# Antibody substitutions against a Ktedonobacteraceae peptidase-domain protein

A loop proline, flanked by a histidine and an arginine, sat at the heart of the modelled binding site. The target was a peptidase S24/S26A/S26B/S26C domain-containing protein from Ktedonobacteraceae, and the binder was an antibody Fv. All structures, and the effect of every substitution, were computed rather than measured.

Target sequence: MGCPFIGEVGGGFPSPAEGWRERALDISELLQDHREATFYMVVWGDSMQGAGIADGDLVVVDRALEAQNESIIIALVNDGFLVKRYTQREDGAVILYSAHPRFPPLPIMPQATFEVWGVVTYVVRSLRPGSSLRARLQRWGRREEP

Starting binder: VH: QVQLQESGPGLVKPSETLSLTCTVSGFLGDRHGLHWVRQAPGKGLEWLGVIDIVGLDDYNTPFTSRLTISVDTSKNQFSLKLSSVTAADTAVYYCARDHLYVIEHWGQGTLVTVSS VL: EIVLTQSPDFQSVTPKEKVTITCRASQSVYGFLHWYQQKPDQSPKLLIKHADELQSGIPSRFSGSGSGTDFTLTINSLEAEDAATYYCQQSAGLPWTFGQGTKLEIK

Here is the predicted structure of the unmutated complex.
Amino acid sequence: MGCPFIGEVGGGFPSPAEGWRERALDISELLQDHREATFYMVVWGDSMQGAGIADGDLVVVDRALEAQNESIIIALVNDGFLVKRYTQREDGAVILYSAHPRFPPLPIMPQATFEVWGVVTYVVRSLRPGSSLRARLQRWGRREEP
Amino acid sequence: QVQLQESGPGLVKPSETLSLTCTVSGFLGDRHGLHWVRQAPGKGLEWLGVIDIVGLDDYNTPFTSRLTISVDTSKNQFSLKLSSVTAADTAVYYCARDHLYVIEHWGQGTLVTVSS
Amino acid sequence: EIVLTQSPDFQSVTPKEKVTITCRASQSVYGFLHWYQQKPDQSPKLLIKHADELQSGIPSRFSGSGSGTDFTLTINSLEAEDAATYYCQQSAGLPWTFGQGTKLEIK
Repeated sequence: MGCPFIGEVGGGFPSPAEGWRERALDISELLQDHREATFYMVVWGDSMQGAGIADGDLVVVDRALEAQNESIIIALVNDGFLVKRYTQREDGAVILYSAHPRFPPLPIMPQATFEVWGVVTYVVRSLRPGSSLRARLQRWGRREEP
Repeated sequence: QVQLQESGPGLVKPSETLSLTCTVSGFLGDRHGLHWVRQAPGKGLEWLGVIDIVGLDDYNTPFTSRLTISVDTSKNQFSLKLSSVTAADTAVYYCARDHLYVIEHWGQGTLVTVSS
Repeated sequence: EIVLTQSPDFQSVTPKEKVTITCRASQSVYGFLHWYQQKPDQSPKLLIKHADELQSGIPSRFSGSGSGTDFTLTINSLEAEDAATYYCQQSAGLPWTFGQGTKLEIK
């Protein structure tokens, strides 16, 4: 179910030029290029904070996209999920980077199990004080228990 | 085409605060760290600290109590303040920008002399 | 803190000769070791990143090798303009550190 799109906002006064056209925007459809390959995950930790991804954020992950150099990805490394910036050298060596000065680069050794699980395309964050997407998602996940 | 330019006073009195600004041409992105590095006359390079565009910083251990690095992305600038300077702080100060943890661009450097 | 020790501190070299500079790290820096050239009164210039990746615009006579703790910068046929001080630098761990430098002079 969509909600109205009202236009742009900025420092000036916008001047709508069109006549009556009201169009509902469904945010889930807007953020899904590949519906069957779109997933949501909650981020834990601060390693990507410099890239605008904070602890407790919701990320939209597309598993149909092929990672490009410097894409932000969900990496599967030795059966663990990580949010990192992906790079690959000419010789095929993979290096995963954080976006935080206190987190060193992670070279992927040839013997490690490594997979690009999906490409991170969007971040959703609560800006309301006292509101937590993590808590809301945990409550959503418990609806079937009672 | 990225260029960095240091600015600030070339002479600072002992016990005062050394203050420098680096202006970066082109916009800074989330793949970049902004560094200060210094070189005393006739000596090697000494890394001082780093800051990113959201203000996450870290400093070399001897400087943690008297060095502050800050960033102003609206002006494409970052700065260094080093308090309580002595003659040992006389050096050429470089600003630099990394891309994914490799410093690829340096300013021209500015000599700061600490003298009465 | 990761200490980088360069060898030699100084070398006087005849043009066209091969020059080798080493950098030893006090602990593994994996491949996160970079080489810079600094000419008198100039800022440092990146030559080699990630131990062996030649930076764009750098002459092919420069090459780098190594991983872990032992690294080498090689200049295969020295040119007069290569007279400079060379530094290794690691980005594997904070604080970032430089080697003490190697000064090359031309005979």

The prefixes H: and L: mark the binder's heavy and light chains, and unprefixed residues belong to the target. Numbering is sequential along each chain. Each round began from the incumbent, the best design so far, and its substitutions were dropped unless they improved on it.

## Round 1

L:Glu53 to Asn removed a negative charge that grazed Arg89. The Asn form was predicted to grip the target far less tightly than the incumbent. No reliable pose emerged, but lost attraction to the arginine was a plausible cause.

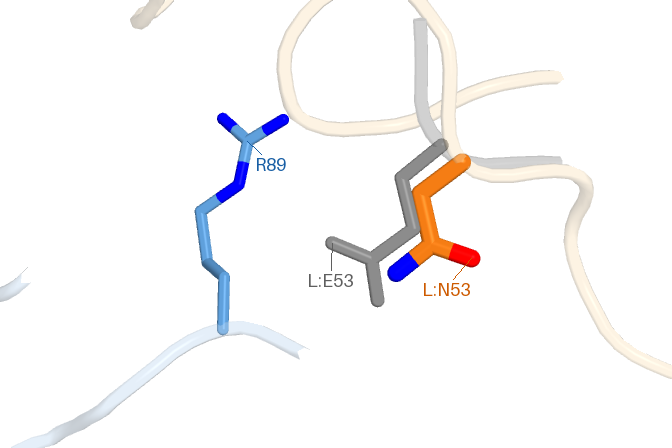
L:Glu53 to Asn beside Arg89, with the old side chain gray, the new one orange and the target blue. The close-ups each come from a single predicted structure, whose polar contacts are dashed; the text follows the consensus of the predictions, so the two can differ.

## Round 2

H:Asp57 to Ile came with L:Phe32 to Leu. The aspartate's backbone had hydrogen-bonded to Arg102, and the phenylalanine had rested on Ile95, Pro105 and Pro107. The computed interface was far worse than the incumbent's. Its geometry was uncertain; leucine may have covered the nonpolar patch poorly, though either substitution could have been responsible.

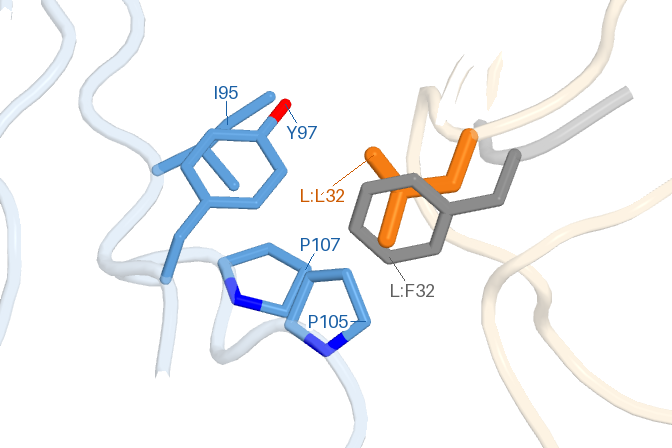
L:Phe32 to Leu among Ile95, Tyr97, Pro105 and Pro107.

## Round 3

H:Asp58 to Phe replaced a salt-bridge partner of Arg102. With Phe included, the binder was expected to underperform the incumbent. The ring could not be placed confidently, and the missing charge pair probably explained the decline.

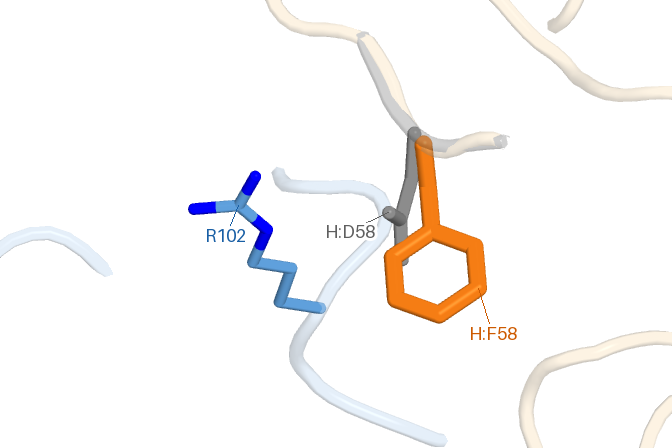
H:Asp58 to Phe beside Arg102.

## Round 4

H:Asp30 to Tyr accompanied L:Tyr30 to Trp. The aspartate had touched Ala51 and paired with Arg85, while the light-chain tyrosine had leaned on Pro107. This form's predicted grip was much weaker than the incumbent's. Without a dependable pose, lost charge and added bulk both remained possible causes.

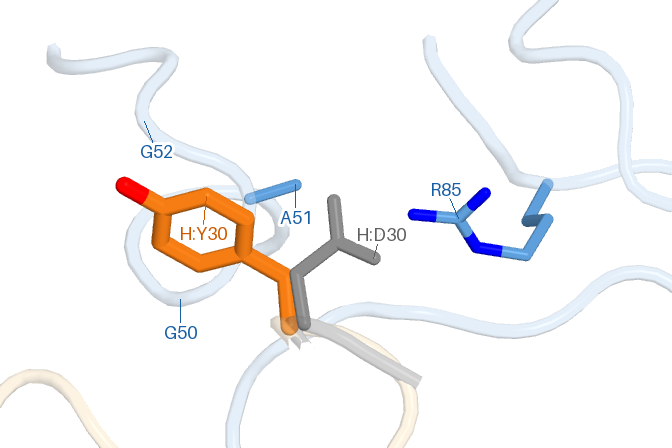
H:Asp30 to Tyr, overlaid on the incumbent's pose near Ala51 and Arg85.

## Round 5

H:Arg31 to Glu reversed a charge that paired with Glu70 but lay close to Arg85. The modelled interface fell far below the incumbent's. New contacts were unresolved, but an acid here may have turned attraction to Glu70 into repulsion.

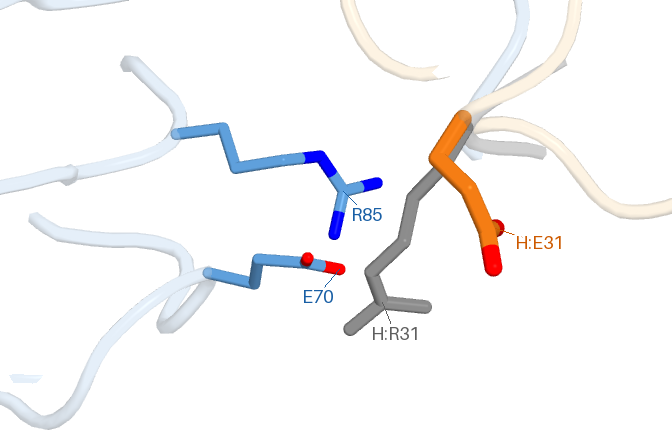
H:Arg31 to Glu beside Glu70 and Arg85.

## Round 6

H:Asp30 to Val and L:Glu53 to Gln neutralized the acids near Arg85 and Arg89, respectively. With both included, the binder was predicted to trail the incumbent badly. It had no trustworthy pose, and weaker attraction to either arginine could have contributed.

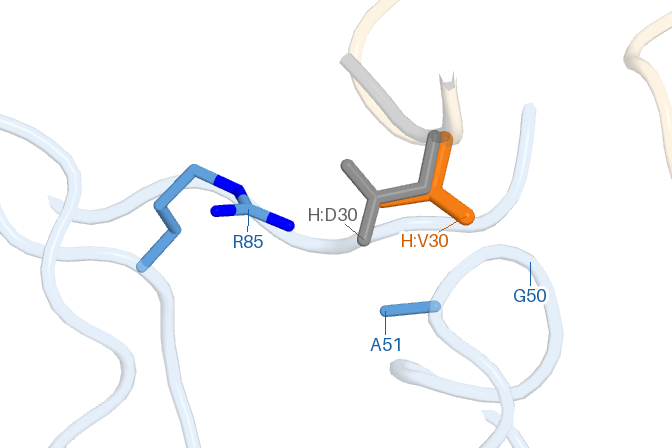
H:Asp30 to Val, overlaid on the incumbent's pose near Gly50, Ala51 and Arg85.

## Round 7

H:Asp58 to Trp replaced the partner of Arg102, and L:Ala92 to Trp enlarged a residue that brushed Pro104. This form was modelled to hold less tightly than the incumbent. Its contacts were uncertain; the lost salt bridge echoed round 3, although crowding was also possible.

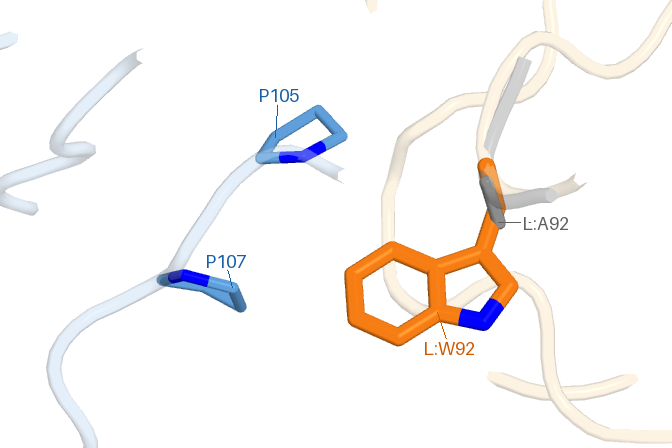
L:Ala92 to Trp near Pro105 and Pro107.

## Round 8

H:Asp52 to Lys changed a residue that skimmed Gly50, Ala99 and Pro101. The predicted interface was much poorer than the incumbent's. No clear pose resulted, and the aspartate's faint contacts did not explain so large a loss.

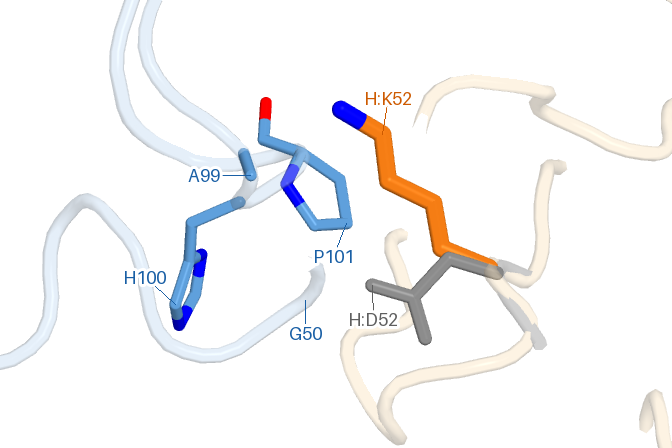
H:Asp52 to Lys, overlaid on the incumbent's pose near Gly50, Ala99, His100 and Pro101.

## Round 9

H:Leu56 to Phe enlarged a side chain nestled against Gln49, His100 and Pro101. Carrying Phe, the binder was expected to fall short of the incumbent. The pose was doubtful, but a rigid ring may have been too bulky where these loops met.

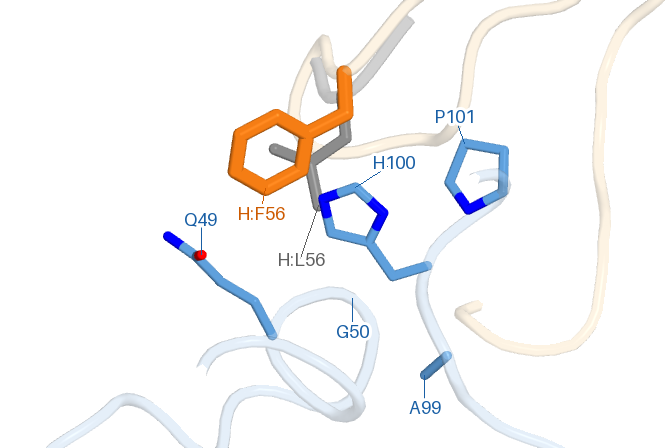
H:Leu56 to Phe near Gln49, His100 and Pro101.

## Round 10

H:Asp30 to Gly removed the partner of Arg85, while L:Phe32 to Met replaced the ring over Ile95, Pro105 and Pro107. The computed grip was far looser than the incumbent's. The variant lacked a convincing pose, and losing either the charge or the flat packing surface might have mattered.

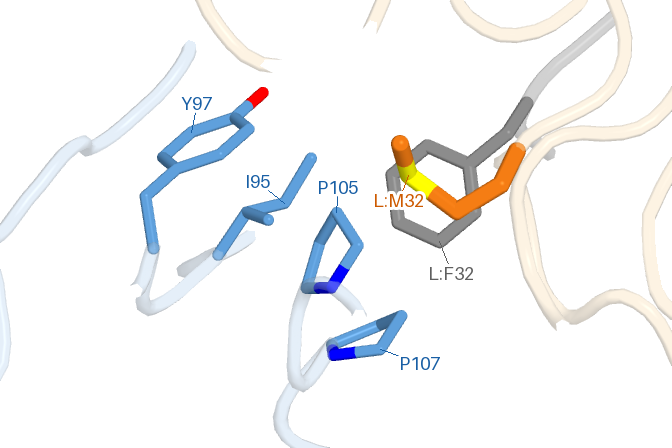
L:Phe32 to Met among Ile95, Tyr97, Pro105 and Pro107.

## Round 11

H:Asp30 to Glu lengthened the acid facing Arg85, and L:Phe32 to Tyr added a hydroxyl at the Ile95 patch. The interface was predicted to be far worse than the incumbent's. Contacts could not be assigned, but since both substitutions were conservative, at least one position seemed to require a precise fit.

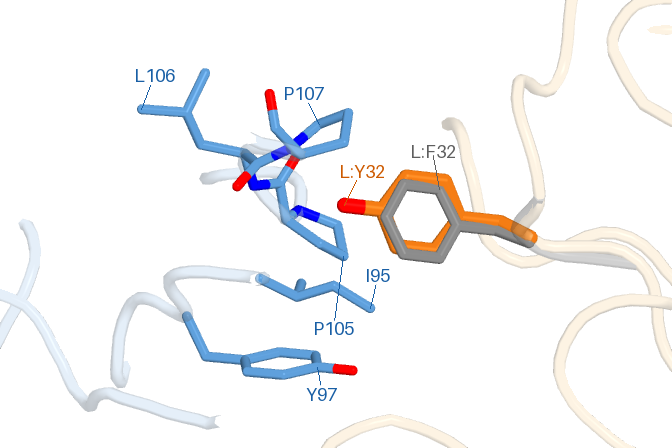
L:Phe32 to Tyr, overlaid on the incumbent's pose near Ile95, Tyr97, Pro105 and Pro107.

## Round 12

H:Leu56 to Tyr came with L:Tyr30 to Asn. The leucine had met Gln49, His100 and Pro101, and the light-chain tyrosine had covered Pro107. With this pair, the binder was predicted to lag the incumbent. Its placement was uncertain, leaving crowding at H:56 and lost packing at L:30 as candidate reasons.

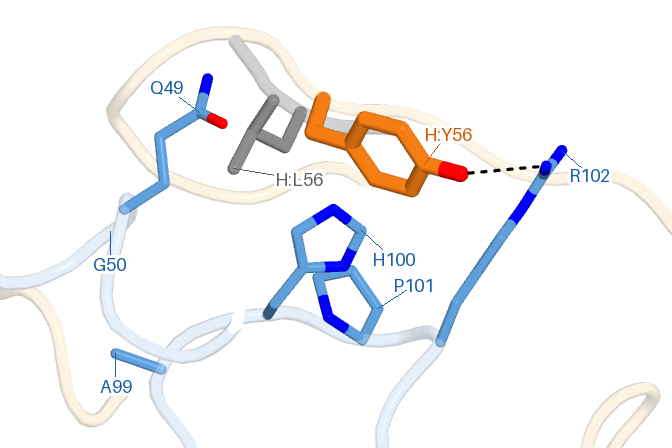
H:Leu56 to Tyr near Gln49, His100, Pro101 and Arg102.

## Round 13

H:Arg31 to Thr put a short, neutral residue where arginine had contacted both Glu70 and Arg85. The Thr form was predicted to grip more tightly and became the incumbent. Threonine gave up the Glu70 salt bridge but still lay against Arg85. Alongside round 5, this suggested that either charge met a repelling neighbour here, which a neutral side chain avoided.

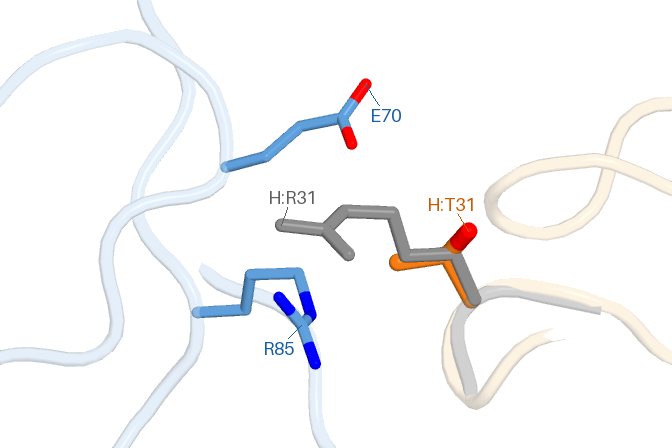
H:Arg31 to Thr beside Glu70 and Arg85.

## Round 14

H:Leu56 to Ala trimmed the side chain against Gln49, His100 and Pro101, while L:Leu33 to Val changed one with no lasting target contact. The computed interface was better than the incumbent's, and both substitutions were kept. Alanine retained contact with Pro101, H:Asp52 settled against that proline, and H:Val54 reached Gln49. L:Val33 still made no consistent contact. Less bulk at H:56 may have let its loop approach more closely, in keeping with rounds 9 and 12, but neither substitution was tested alone.

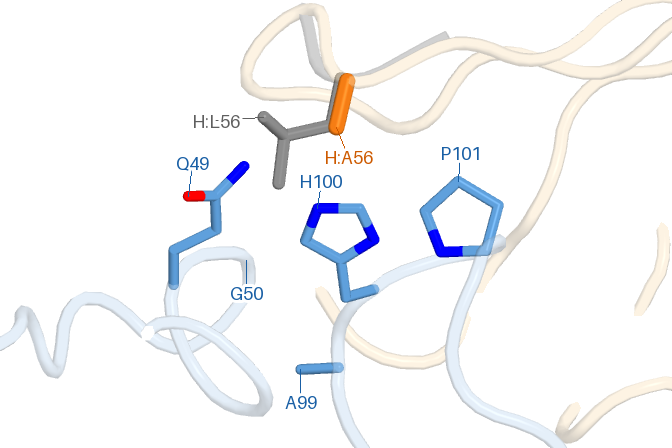
H:Leu56 to Ala near Gln49, His100 and Pro101.

## Round 15

H:Thr31 to Arg restored the original residue where threonine had touched Arg85. With Arg back, the binder was expected to underperform the incumbent, so threonine stayed. The Glu70 salt bridge returned, along with the positive charge beside Arg85, and L:Asp52 came near the similarly charged Asp91. Repulsion apparently outweighed the recovered bridge.

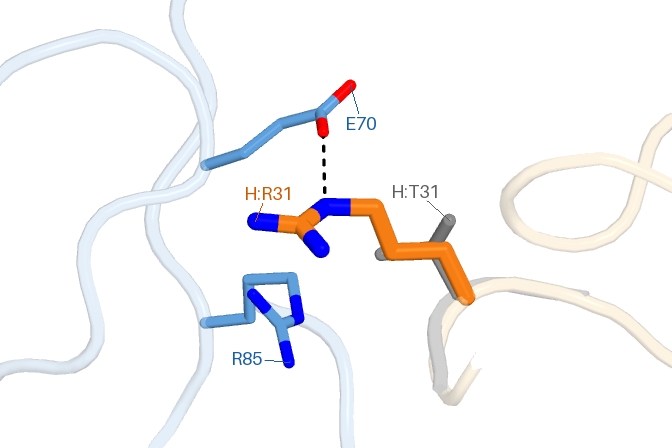
H:Thr31 to Arg beside Glu70 and Arg85.

## Round 16

H:Gly33 to Gln added a side chain at a position without stable target contact. The Gln form was modelled to hold more tightly than the incumbent and replaced it. Glutamine rested on Pro101, and L:His50 regained the hydrogen bond to Tyr97 seen at the start, while H:Tyr101 lost contact with Pro104. Filling space beside Pro101 probably helped.

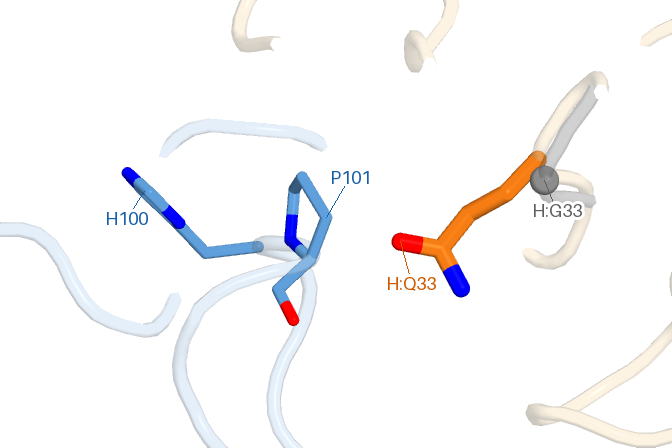
H:Gly33 to Gln beside His100 and Pro101.

## Round 17

H:Gln33 to Ile exchanged the side chain on Pro101 for a branched, nonpolar one. The predicted interface was far worse than the incumbent's. Isoleucine only grazed Ala99, His100 and Pro101, and packing was lost between H:Thr31 and Arg85, H:Val54 and Gly50, and H:Asp58 and Arg102. A new hydrogen bond from H:Asp52 to Gln49 and contacts from H:Tyr101 to Phe103 and Pro104 did not compensate. Isoleucine may have lacked glutamine's reach and flexibility, shifting the wider interface.

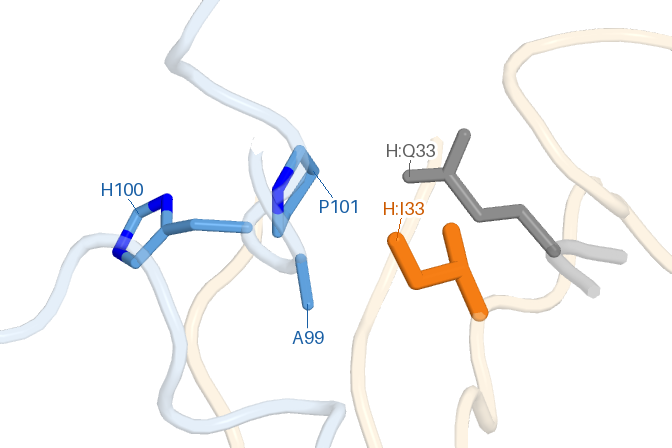
H:Gln33 to Ile beside Ala99, His100 and Pro101.

## The best design and what the predictions favored

The round 16 design ranked highest, carrying H:Arg31 to Thr, H:Gly33 to Gln, H:Leu56 to Ala and L:Leu33 to Val. Its interface was modelled confidently and predicted to be far better than the starting one.

Final binder: VH: QVQLQESGPGLVKPSETLSLTCTVSGFLGDTHQLHWVRQAPGKGLEWLGVIDIVGADDYNTPFTSRLTISVDTSKNQFSLKLSSVTAADTAVYYCARDHLYVIEHWGQGTLVTVSS VL: EIVLTQSPDFQSVTPKEKVTITCRASQSVYGFVHWYQQKPDQSPKLLIKHADELQSGIPSRFSGSGSGTDFTLTINSLEAEDAATYYCQQSAGLPWTFGQGTKLEIK

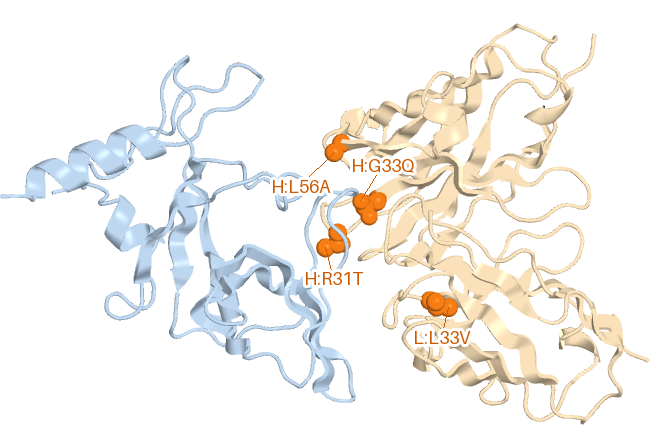
The final complex, with the target pale blue, the binder pale orange and side chains differing from the start as orange spheres.

The predictions favored acids facing the target's arginines: H:Asp30 at Arg85, H:Asp58 at Arg102, and L:Asp52 and L:Glu53 at Arg89. Beside the opposite charges of Glu70 and Arg85, they preferred a short, neutral residue at H:31.

Aromatic side chains covered the proline-rich stretch, with L:Phe32 on Ile95, Pro105 and Pro107, and L:Tyr30 on Pro107. H:Tyr101 lay against Tyr97 and Pro105 and hydrogen-bonded to the loop's backbone, while H:His99 and H:Leu100 engaged Glu70, although these three heavy-chain residues were never varied.

Around Pro101, the favored arrangement was a flexible glutamine at H:33, aspartate at H:52 and, tentatively, a small residue at H:56. The predictions argued against removing the arginine-facing acids, placing either charge at H:31, or putting isoleucine at H:33, lysine at H:52 or an aromatic ring at H:56.